The target is a BolA-family transcriptional regulator from Pseudomonadota, or possibly one domain of it.

Target sequence: MMEPSEVERLITDGLQVENISVAGDGQHFEARIVSPEFADKSPLQRQRLVNAVLKEHFDSGRLHALAMQTLTPEEAARQDT

Starting antibody Fv, each chain numbered sequentially: VH: EVQLQESGPGLVKPSETLSLTCTVSGDSIRNYYLNWIRQPPGRALEWMGYIELDGDTSYSLSLRSRITISRDTSKNQYSLRLSSVTAADTAMYYCALENLFTFSFDYWGQGTTVTVSS VL: DIVLTQSPSSLSASVGDRVTITCRASESDPENPNNFLHWFQQKPGKAPKLLIYLASNLQSGVPSRFSGSGSGTDFTLTISSLQPEDFATYYCQQVYSMPLTFGQGTKLEIK

Here is the predicted structure of the unmutated complex.
């Protein structure tokens, strides 16, 4: 069983992250991830990029599901207005 | 409460362009992927395409040469244009807002029927 | 394109029955091991309504008699005790591969 903070750390260790928040109950997690690495990538490509960072934990069953909003800094700035 | 309403002509002549607008209230379209879906009479749902947060579009392969989806965030609206229509384009047309986290289509318009006929 | 095949295409059932509908995908996405599959209910003349998201999560406001399960290429929607208002057409949808696609639908009729 993983804590939200551990999921956050794994993502930030594997990607350049401007902003991140992770919530969850140990099985199902939601994340909001703001990263410049998402530029020029489709939503599905962004999902794959993050899931590749977490692959070991999906494979072991420690992570069950991760719903994620994947934003560029520009997209995140637009949501704030 | 989030609400969507499709509007546009219900009758379009063959070879002309089908044009629809989705007007959204209750939340900003900036917070969603913006989809168009259609359903021919008695047939299954068909995803047509969407527009992403950065304005990039993706369309179904069968429609790619004839479809344009665009948005106007200042009016909280987005639109569908489908050129060179035939009778096969007769359908109910829906707009739908796609959740950024789950990719689920949480909010749908009521739909508008477009008939392609001379 | 990912083809989603629902089984059965139609069925007749009585109020109180347990109903199971399956959705089989032509392929999964090994680089994205999530269950990006959703279930919708559609009544005649109405827009689809989301029932289940991410294969097994019940949408807010949907009765608990609806449940979903499955992973990879095989998914199931279950109605544990059929009610009169459940007679509708049900669709699965995949959202892990472009273009997004729906199943052909399963029409559930009252017997």
């Amino acid at each position: 069983m993983m804590e939200p903070s551990e999921v956050e750390r794994l993502i930030t260790d594997g990607l350049q992250v401007e902003n991140i928040s992770v919530a969850g109950d140990g099985q199902h997690f939601e994340a909001r991830i703001v990263s410049p690495e998402f530029a020029d990538k489709s939503p599905l490509q962004r999902q794959r990029l993050v899931n590749a960072v977490l692959k070991e934990h999906f494979d072991s069953g420690r992570l069950h599901a991760l719903a994620m909003q994947t934003l560029t800094p520009e997209e995140a700035a637009r949501q704030d207005t | 409460e989030v609400q969507l309403q499709e509007s546009g002509p219900g009758l379009v002549k063959p070879s002309e362009t089908l044009s629809l607008t989705c007007t959204v209230s209750g939340d900003s379209i900036r917070n969603y992927y913006l989809n168009w879906i259609r359903q021919p009479p008695g047939r299954a749902l068909e995803w047509m395409g969407y527009i992403e947060l950065d304005g990039d579009t993706s369309y179904s392969l069968s429609l790619r040469s004839r479809i344009t989806i665009s948005r106007d965030t200042s009016k909280n609206q987005y639109s569908l244009r489908l050129s060179s229509v035939t009778a096969a384009d007769t359908a109910m047309y829906y707009c739908a807002l796609e959740n950024l986290f789950t990719f689920s289509f949480d909010y749908w318009g009521q739909g508008t029927t477009v008939t392609v006929s001379s | 394109d990912i083809v989603l095949t629902q089984s059965p295409s139609s069925l007749s059932a009585s109020v109180g029955d347990r109903v199971t509908i399956t959705c089989r995908a032509s392929e999964s996405d090994p680089e994205n091991p999530n269950n990006f599959l959703h279930w919708f209910q559609q009544k005649p003349g109405k827009a689809p309504k989301l029932l289940i998201y991410l294969a097994s999560n019940l949408q807010s406001g949907v009765p608990s008699r609806f449940s979903g399960s499955g992973s990879g290429t095989d998914f199931t929607l279950t109605i544990s005790s059929l009610q009169p208002e459940d007679f509708a057409t049900y669709y699965c949808q995949q959202v892990y591969s472009m273009p997004l696609t729906f199943g052909q639908g399963t029409k559930l009729e009252i017997k």

All structures and binding effects described here are computed predictions, and none has been measured.

## Mutant 1: L:V95P

The L:V95P mutant is set against the starting design, our first template, and its predicted binding is far inferior. (H: and L: mark the antibody's heavy and light chains; unprefixed residues are the target's.) L:V95, in CDR-L3, only grazes L44, yet with proline there the complex cannot be modelled reliably. Proline restricts the backbone and removes its amide hydrogen, so it may distort the loop. The template is unchanged.

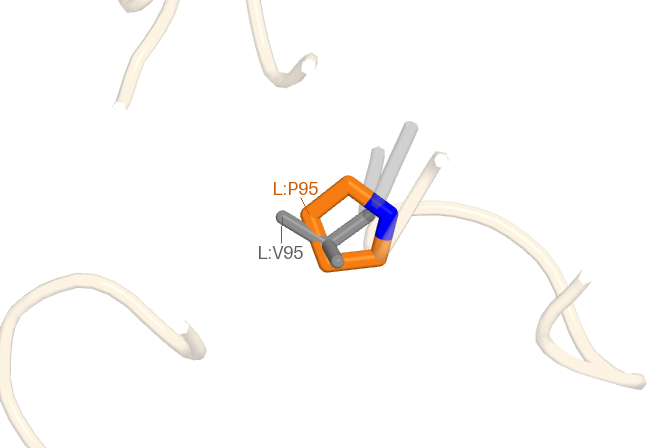
L:V95P, with the old side chain in gray and the new in orange; target residues, blue in these close-ups, are too distant to appear here. Here and below, any dashes link polar atoms that lie close in one sampled model; the text goes by what most predictions agree on, which may be fewer bonds.

## Mutant 2: L:F36H

Applied to the template, L:F36H is predicted to be binding-neutral. In CDR-L1, L:F36 rests against Q47 on a target helix, and histidine replaces that contact with a hydrogen bond to the same residue. A polar ring suits a glutamine, but the trade appears even, so phenylalanine stays.

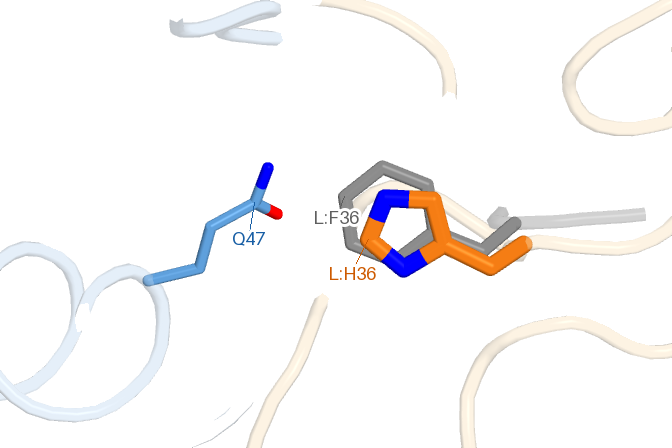
L:F36H beside the target's Q47.

## Mutant 3: L:F36M

Against the target, L:F36M makes for a better predicted binder. Unlike either ring, methionine keeps no consistent contact with Q47 or any other target residue. Elsewhere, H:R30 gains a hydrogen bond to the R78 backbone and H:F101 reaches E30, while L:N32 loses its hydrogen bond to N51 and L:M98 eases away from L44. A flexible side chain may let the antibody settle differently. This mutant becomes the template.

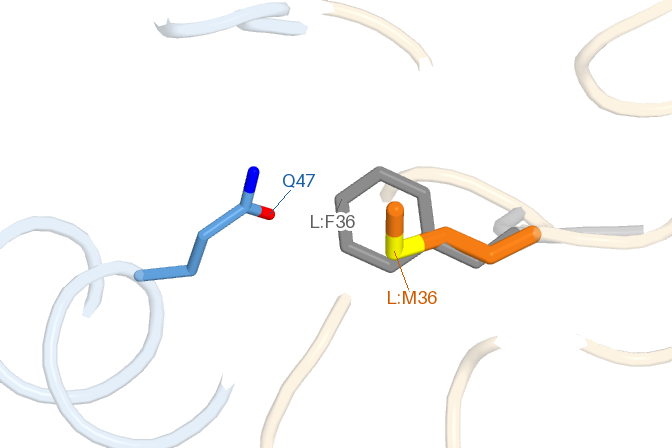
L:F36M with the target's Q47.

## Mutant 4: H:R30W

When H:R30W is compared with the template, its computed binding is superior. In CDR-H1, H:R30 lies against R78 and hydrogen-bonds to its backbone. Tryptophan gives up that bond but stays against R78, and L:E31 gains a salt bridge to R48. A broad aromatic ring is a plausible partner for arginine, offering a surface to lie on without a second positive charge. The substitution is carried forward.

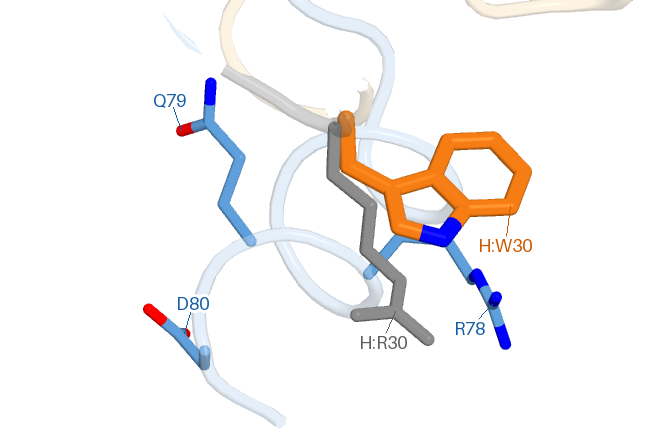
H:R30W near the target's R78, Q79 and D80.

## Mutant 5: H:L100F

On the new template, H:L100F strongly disfavors predicted binding. H:L100, in CDR-H3, sits against Q69 on a target strand, and phenylalanine does the same, so the contacts do not explain the drop. The larger, stiffer side chain may fit the space poorly. Leucine is retained.

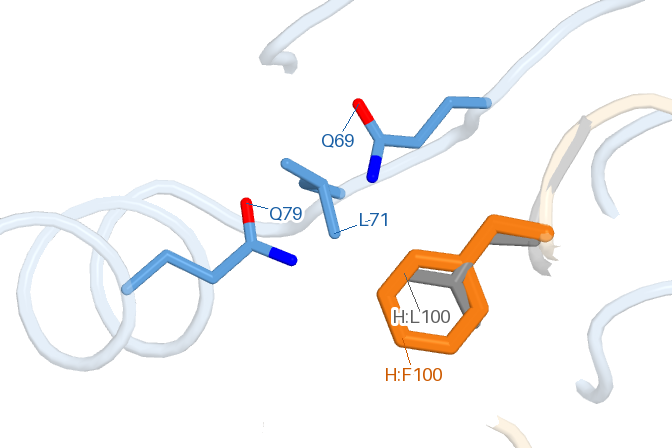
H:L100F with the target's Q69, L71 and Q79.

## Mutant 6: H:N31W

H:N31W makes for a much worse binder in the prediction. H:N31, in CDR-H1, only brushes Q79, and the tryptophan mutant yields no trustworthy binding geometry. A second bulky ring directly beside H:W30 may crowd the loop, though there are no dependable contacts to confirm this. Asparagine stays.

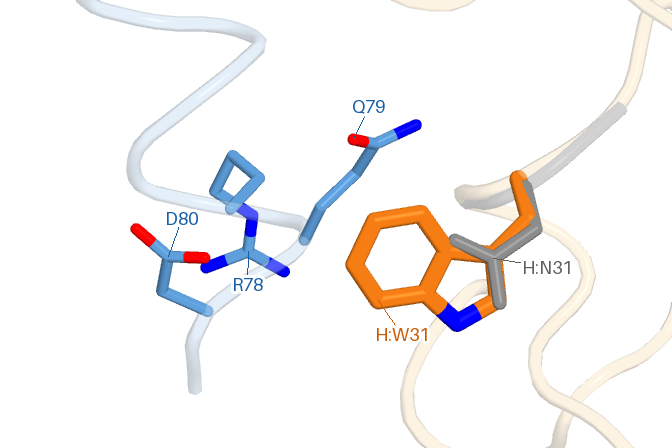
H:N31W, laid onto the earlier design's pose, near the target's R78, Q79 and D80.

## Mutant 7: L:M98Y

The L:M98Y mutant is set against the template, and their predicted binding is indistinguishable. In CDR-L3, methionine is just within reach of L44, whereas tyrosine lies firmly against it. H:Y50 also closes on P43, but the salt bridge from L:E31 to R48 disappears. Gains and losses may cancel, and the substitution is not adopted.

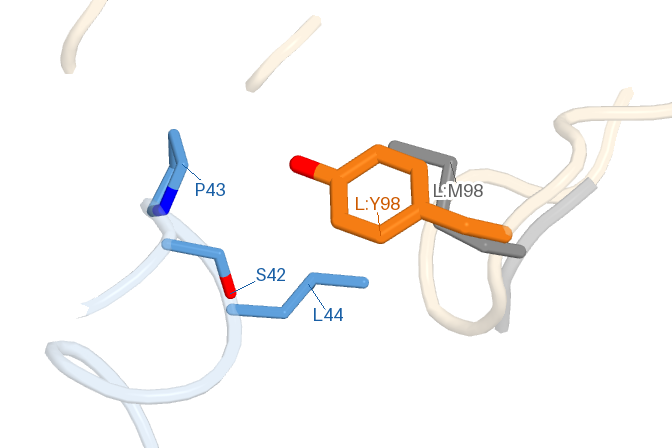
L:M98Y beside the target's S42, P43 and L44.

## Mutant 8: L:P33T

Applied to the template, L:P33T is neutral for computed binding. L:P33, in CDR-L1, nestles against N51 and F58, while threonine keeps only F58. This suggests that neither the proline ring nor its contact with N51 is essential. With nothing gained, proline remains.

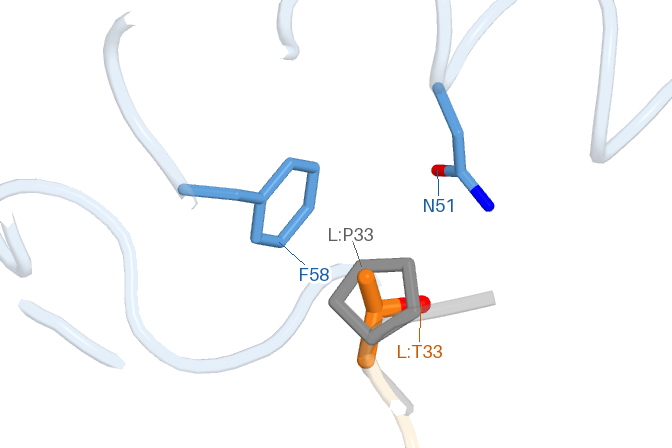
L:P33T with the target's N51 and F58.

## Mutant 9: H:F103N

Against the target, H:F103N makes for an essentially unchanged predicted binder. H:F103, in CDR-H3, covers the helical residues P43, L44 and Q47. Asparagine exchanges that coverage for a hydrogen bond to Q47, and the backbone hydrogen bond between L:Y96 and R48 is lost. Pairing two amides may make up for these losses. The template keeps phenylalanine.

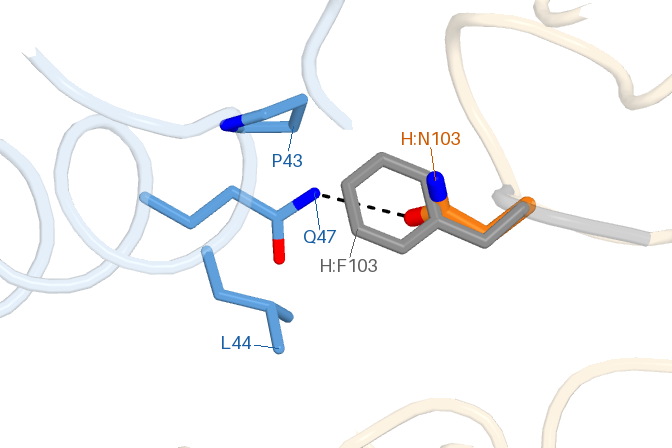
H:F103N facing the target's P43, L44 and Q47.

## Mutant 10: H:F101Y

Set against the template, the H:F101Y mutant shows superior predicted binding. H:F101, in CDR-H3, lies across the strand residues A31, R32, A67, M68 and Q69, and its backbone hydrogen-bonds to that of M68. Tyrosine preserves this arrangement, except that it touches E30 in place of R32, and adds a hydrogen bond to Q69. H:N31 also gains a hydrogen bond to Q79. A ring with a polar tip seems well suited to this mixed polar and nonpolar surface. This is the new template.

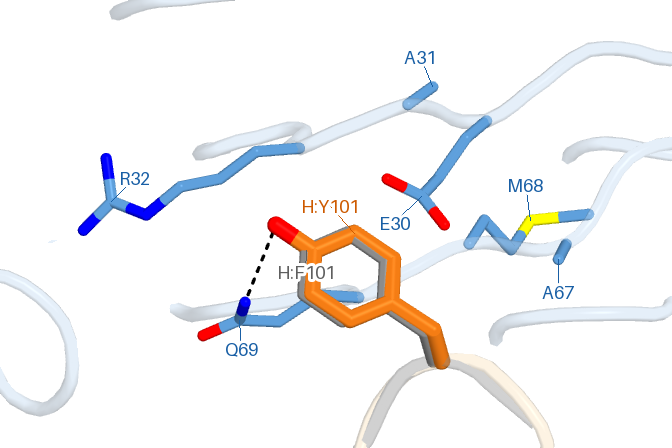
H:F101Y over the target's E30, A31, R32, A67, M68 and Q69.

## Mutant 11: H:Y50K

Applied to the template, H:Y50K favors binding in the model. H:Y50, in CDR-H2, skims P43, and lysine has no persistent target contact, so the contacts leave the gain unexplained. An indirect effect on local charge or neighboring loops is possible. Lysine joins the template.

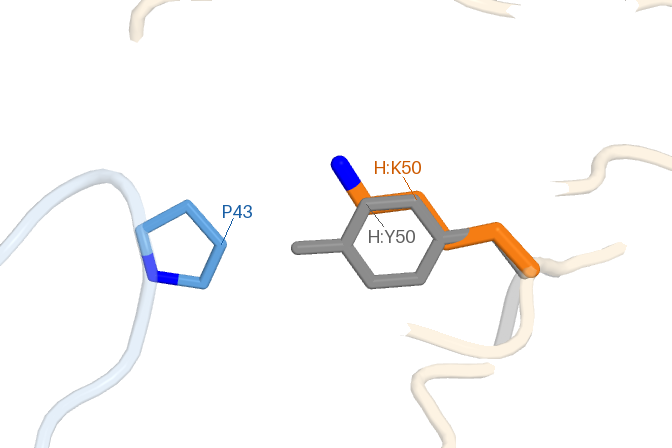
H:Y50K near the target's P43.

## Mutant 12: H:L53Y

H:L53Y makes for a far worse predicted binder. In CDR-H2, leucine and tyrosine both lean on the helical residue E75. The framework residue H:R71 is no longer close to the like-charged R78, which should help if anything, so the contacts do not account for the result. As at H:100, an aromatic ring may be too bulky for a leucine's place. Leucine stays.

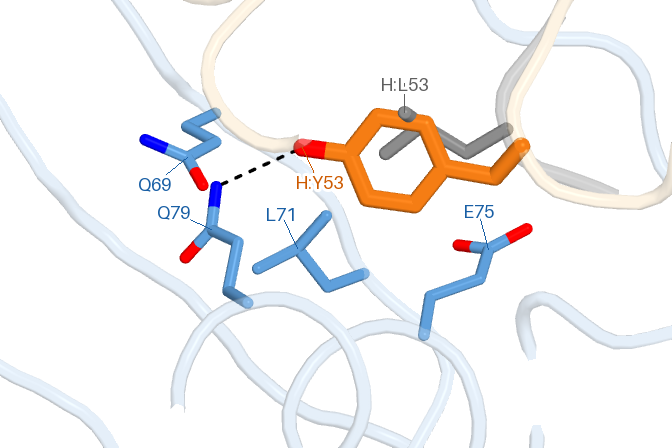
H:L53Y among the target's Q69, L71, E75 and Q79.

## Mutant 13: H:E52D

The H:E52D mutant is compared with the template, and no clear difference in binding is predicted. Glutamate and aspartate at this CDR-H2 position both sit against P43. The shorter side chain preserves the charge and the contact, which probably explains the tie. The template retains glutamate.

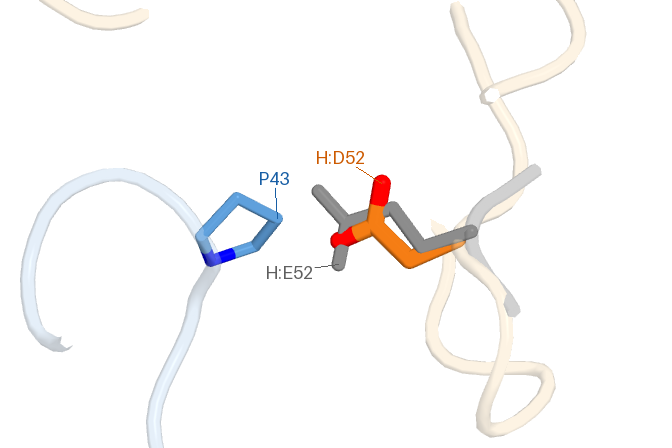
H:E52D beside the target's P43.

## Mutant 14: L:M98S

On the template, L:M98S is expected to be binding-neutral. L:M98 is by now back in contact with L44, and the small serine loses that contact. Since enlarging this residue to tyrosine is also neutral, its contact with L44 appears to contribute little. Methionine is kept.

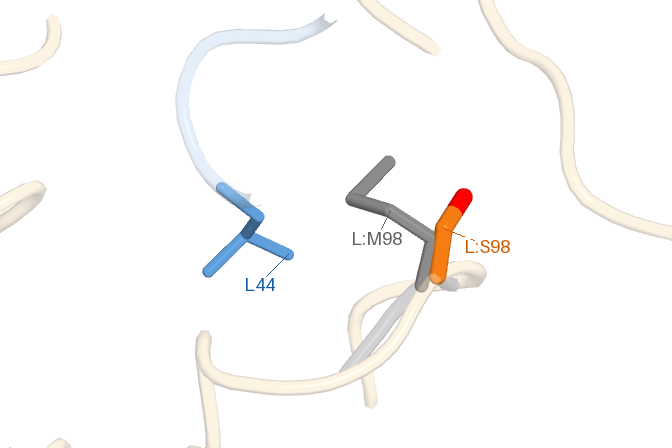
L:M98S with the target's L44.

## Mutant 15: L:L54W

Against the target, L:L54W makes for a worse computed binder. L:L54, in CDR-L2, has only a glancing contact with A67, and tryptophan finds no stable partner on the target. Meanwhile, L:N34 loses its hydrogen bond to the L66 backbone. The added bulk may disturb the neighboring CDR-L1 without offering anything in return. The substitution is dropped.

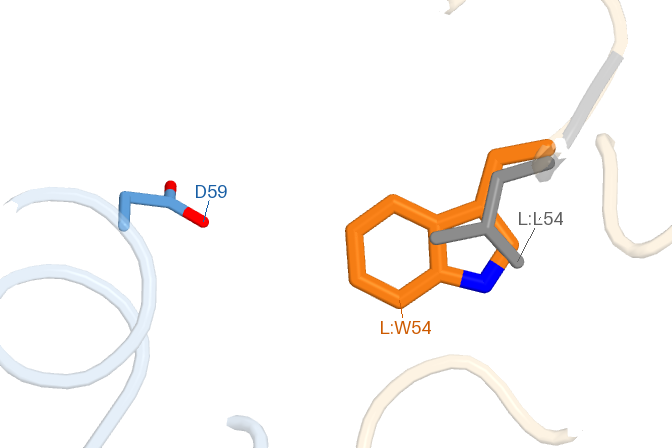
L:L54W near the target's D59, with the old binder laid onto the new pose.

## Mutant 16: H:W30Q

Set against the template, H:W30Q has inferior predicted binding. H:W30 now lies along R78 and Q79, with a backbone hydrogen bond to Q79, whereas glutamine hardly reaches either. Tryptophan thus outperforms both arginine and glutamine, suggesting that a broad aromatic surface matters here, beyond simply removing a positive charge. Tryptophan stays.

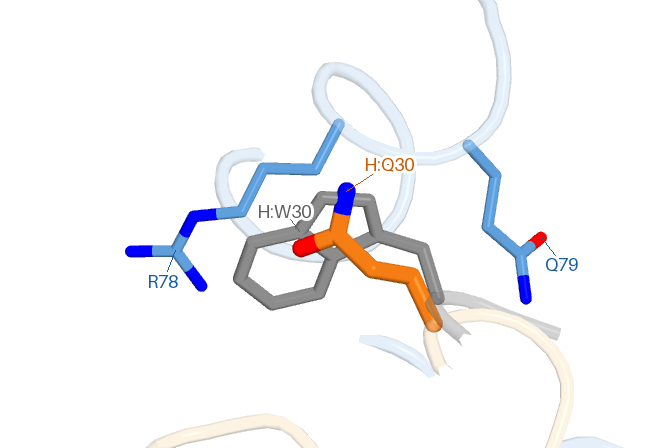
H:W30Q beside the target's R78 and Q79.

## Mutant 17: L:E31D

Applied to the template, L:E31D is neutral for predicted binding. L:E31, in CDR-L1, no longer forms its salt bridge in this template and only grazes R48 and N51. Aspartate grazes N51 alone, and L:M98 loses its contact with L44. These contacts seem too marginal to matter, and the template is unchanged.

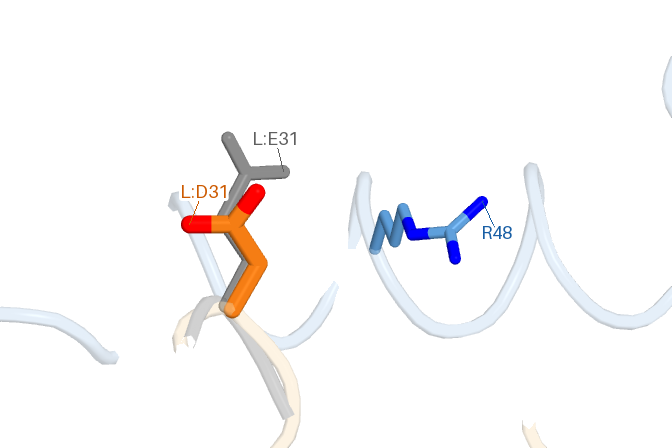
L:E31D near the target's R48.

## Mutant 18: H:Y101K

H:Y101K makes for about as good a predicted binder as the template. Lysine gives up tyrosine's contact with A31 and its hydrogen bonds to Q69 and the M68 backbone. It still runs along A67, M68 and Q69, however, and forms a salt bridge with E30, which may compensate. Both residues combine a nonpolar body with a polar tip, which phenylalanine lacks. Tyrosine is retained.

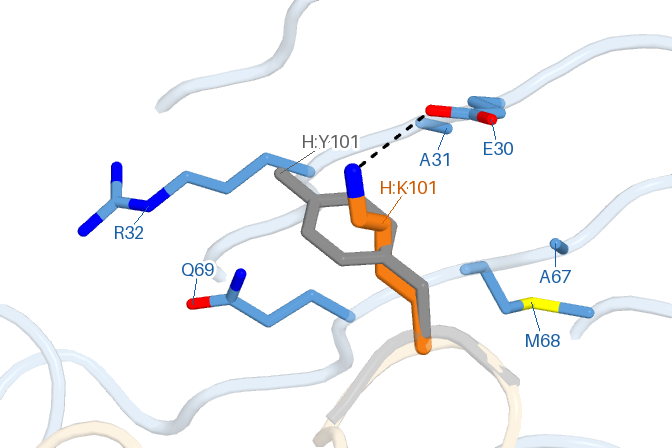
H:Y101K over the target's E30, A31, R32, A67, M68 and Q69.

## The resulting design

The best design carries L:F36M, H:R30W, H:F101Y and H:Y50K. It is predicted to bind far better than the starting antibody, and its interface is modelled with confidence.

Final sequence: VH: EVQLQESGPGLVKPSETLSLTCTVSGDSIWNYYLNWIRQPPGRALEWMGKIELDGDTSYSLSLRSRITISRDTSKNQYSLRLSSVTAADTAMYYCALENLYTFSFDYWGQGTTVTVSS VL: DIVLTQSPSSLSASVGDRVTITCRASESDPENPNNMLHWFQQKPGKAPKLLIYLASNLQSGVPSRFSGSGSGTDFTLTISSLQPEDFATYYCQQVYSMPLTFGQGTKLEIK

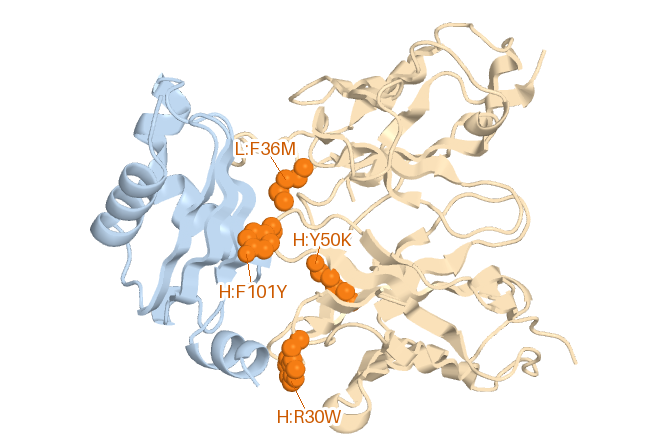
The whole final complex, with the target in pale blue, the binder in pale orange and the side chains that differ from the start as orange spheres.

## What the predictions favor

On the helix bearing E75, R78 and Q79, the predictions favor a broad aromatic side chain at H:30 and leucine over tyrosine at H:53. On the strand from A67 to Q69, they favor leucine over phenylalanine at H:100, and a side chain at H:101 that can lie along the surface and end in a polar group. Tyrosine reaching Q69 and lysine reaching E30 serve about equally well.

The helical face around P43, L44 and Q47 appears more forgiving. H:103 accepts an aromatic ring or an amide, H:52 takes either acid, and L:98 tolerates large or small residues. Near F58, L:33 can be proline or threonine. The final model also includes H:Y33 against P43, a salt bridge from L:D29 to R48, and hydrogen bonds linking L:N34 to L66 and L:Y96 to R48, though none of these binder residues is tested by substitution. Methionine at L:36 and lysine at H:50 are preferred to the original aromatics despite having no lasting target contact, so their benefit is probably indirect.

The predictions argue against proline at L:95, glutamine at H:30, and the bulky aromatics tried at H:31, H:53, H:100 and L:54. Added size is favored where a ring can lie along the target, as at H:30, but extra contact alone does not ensure better predicted binding.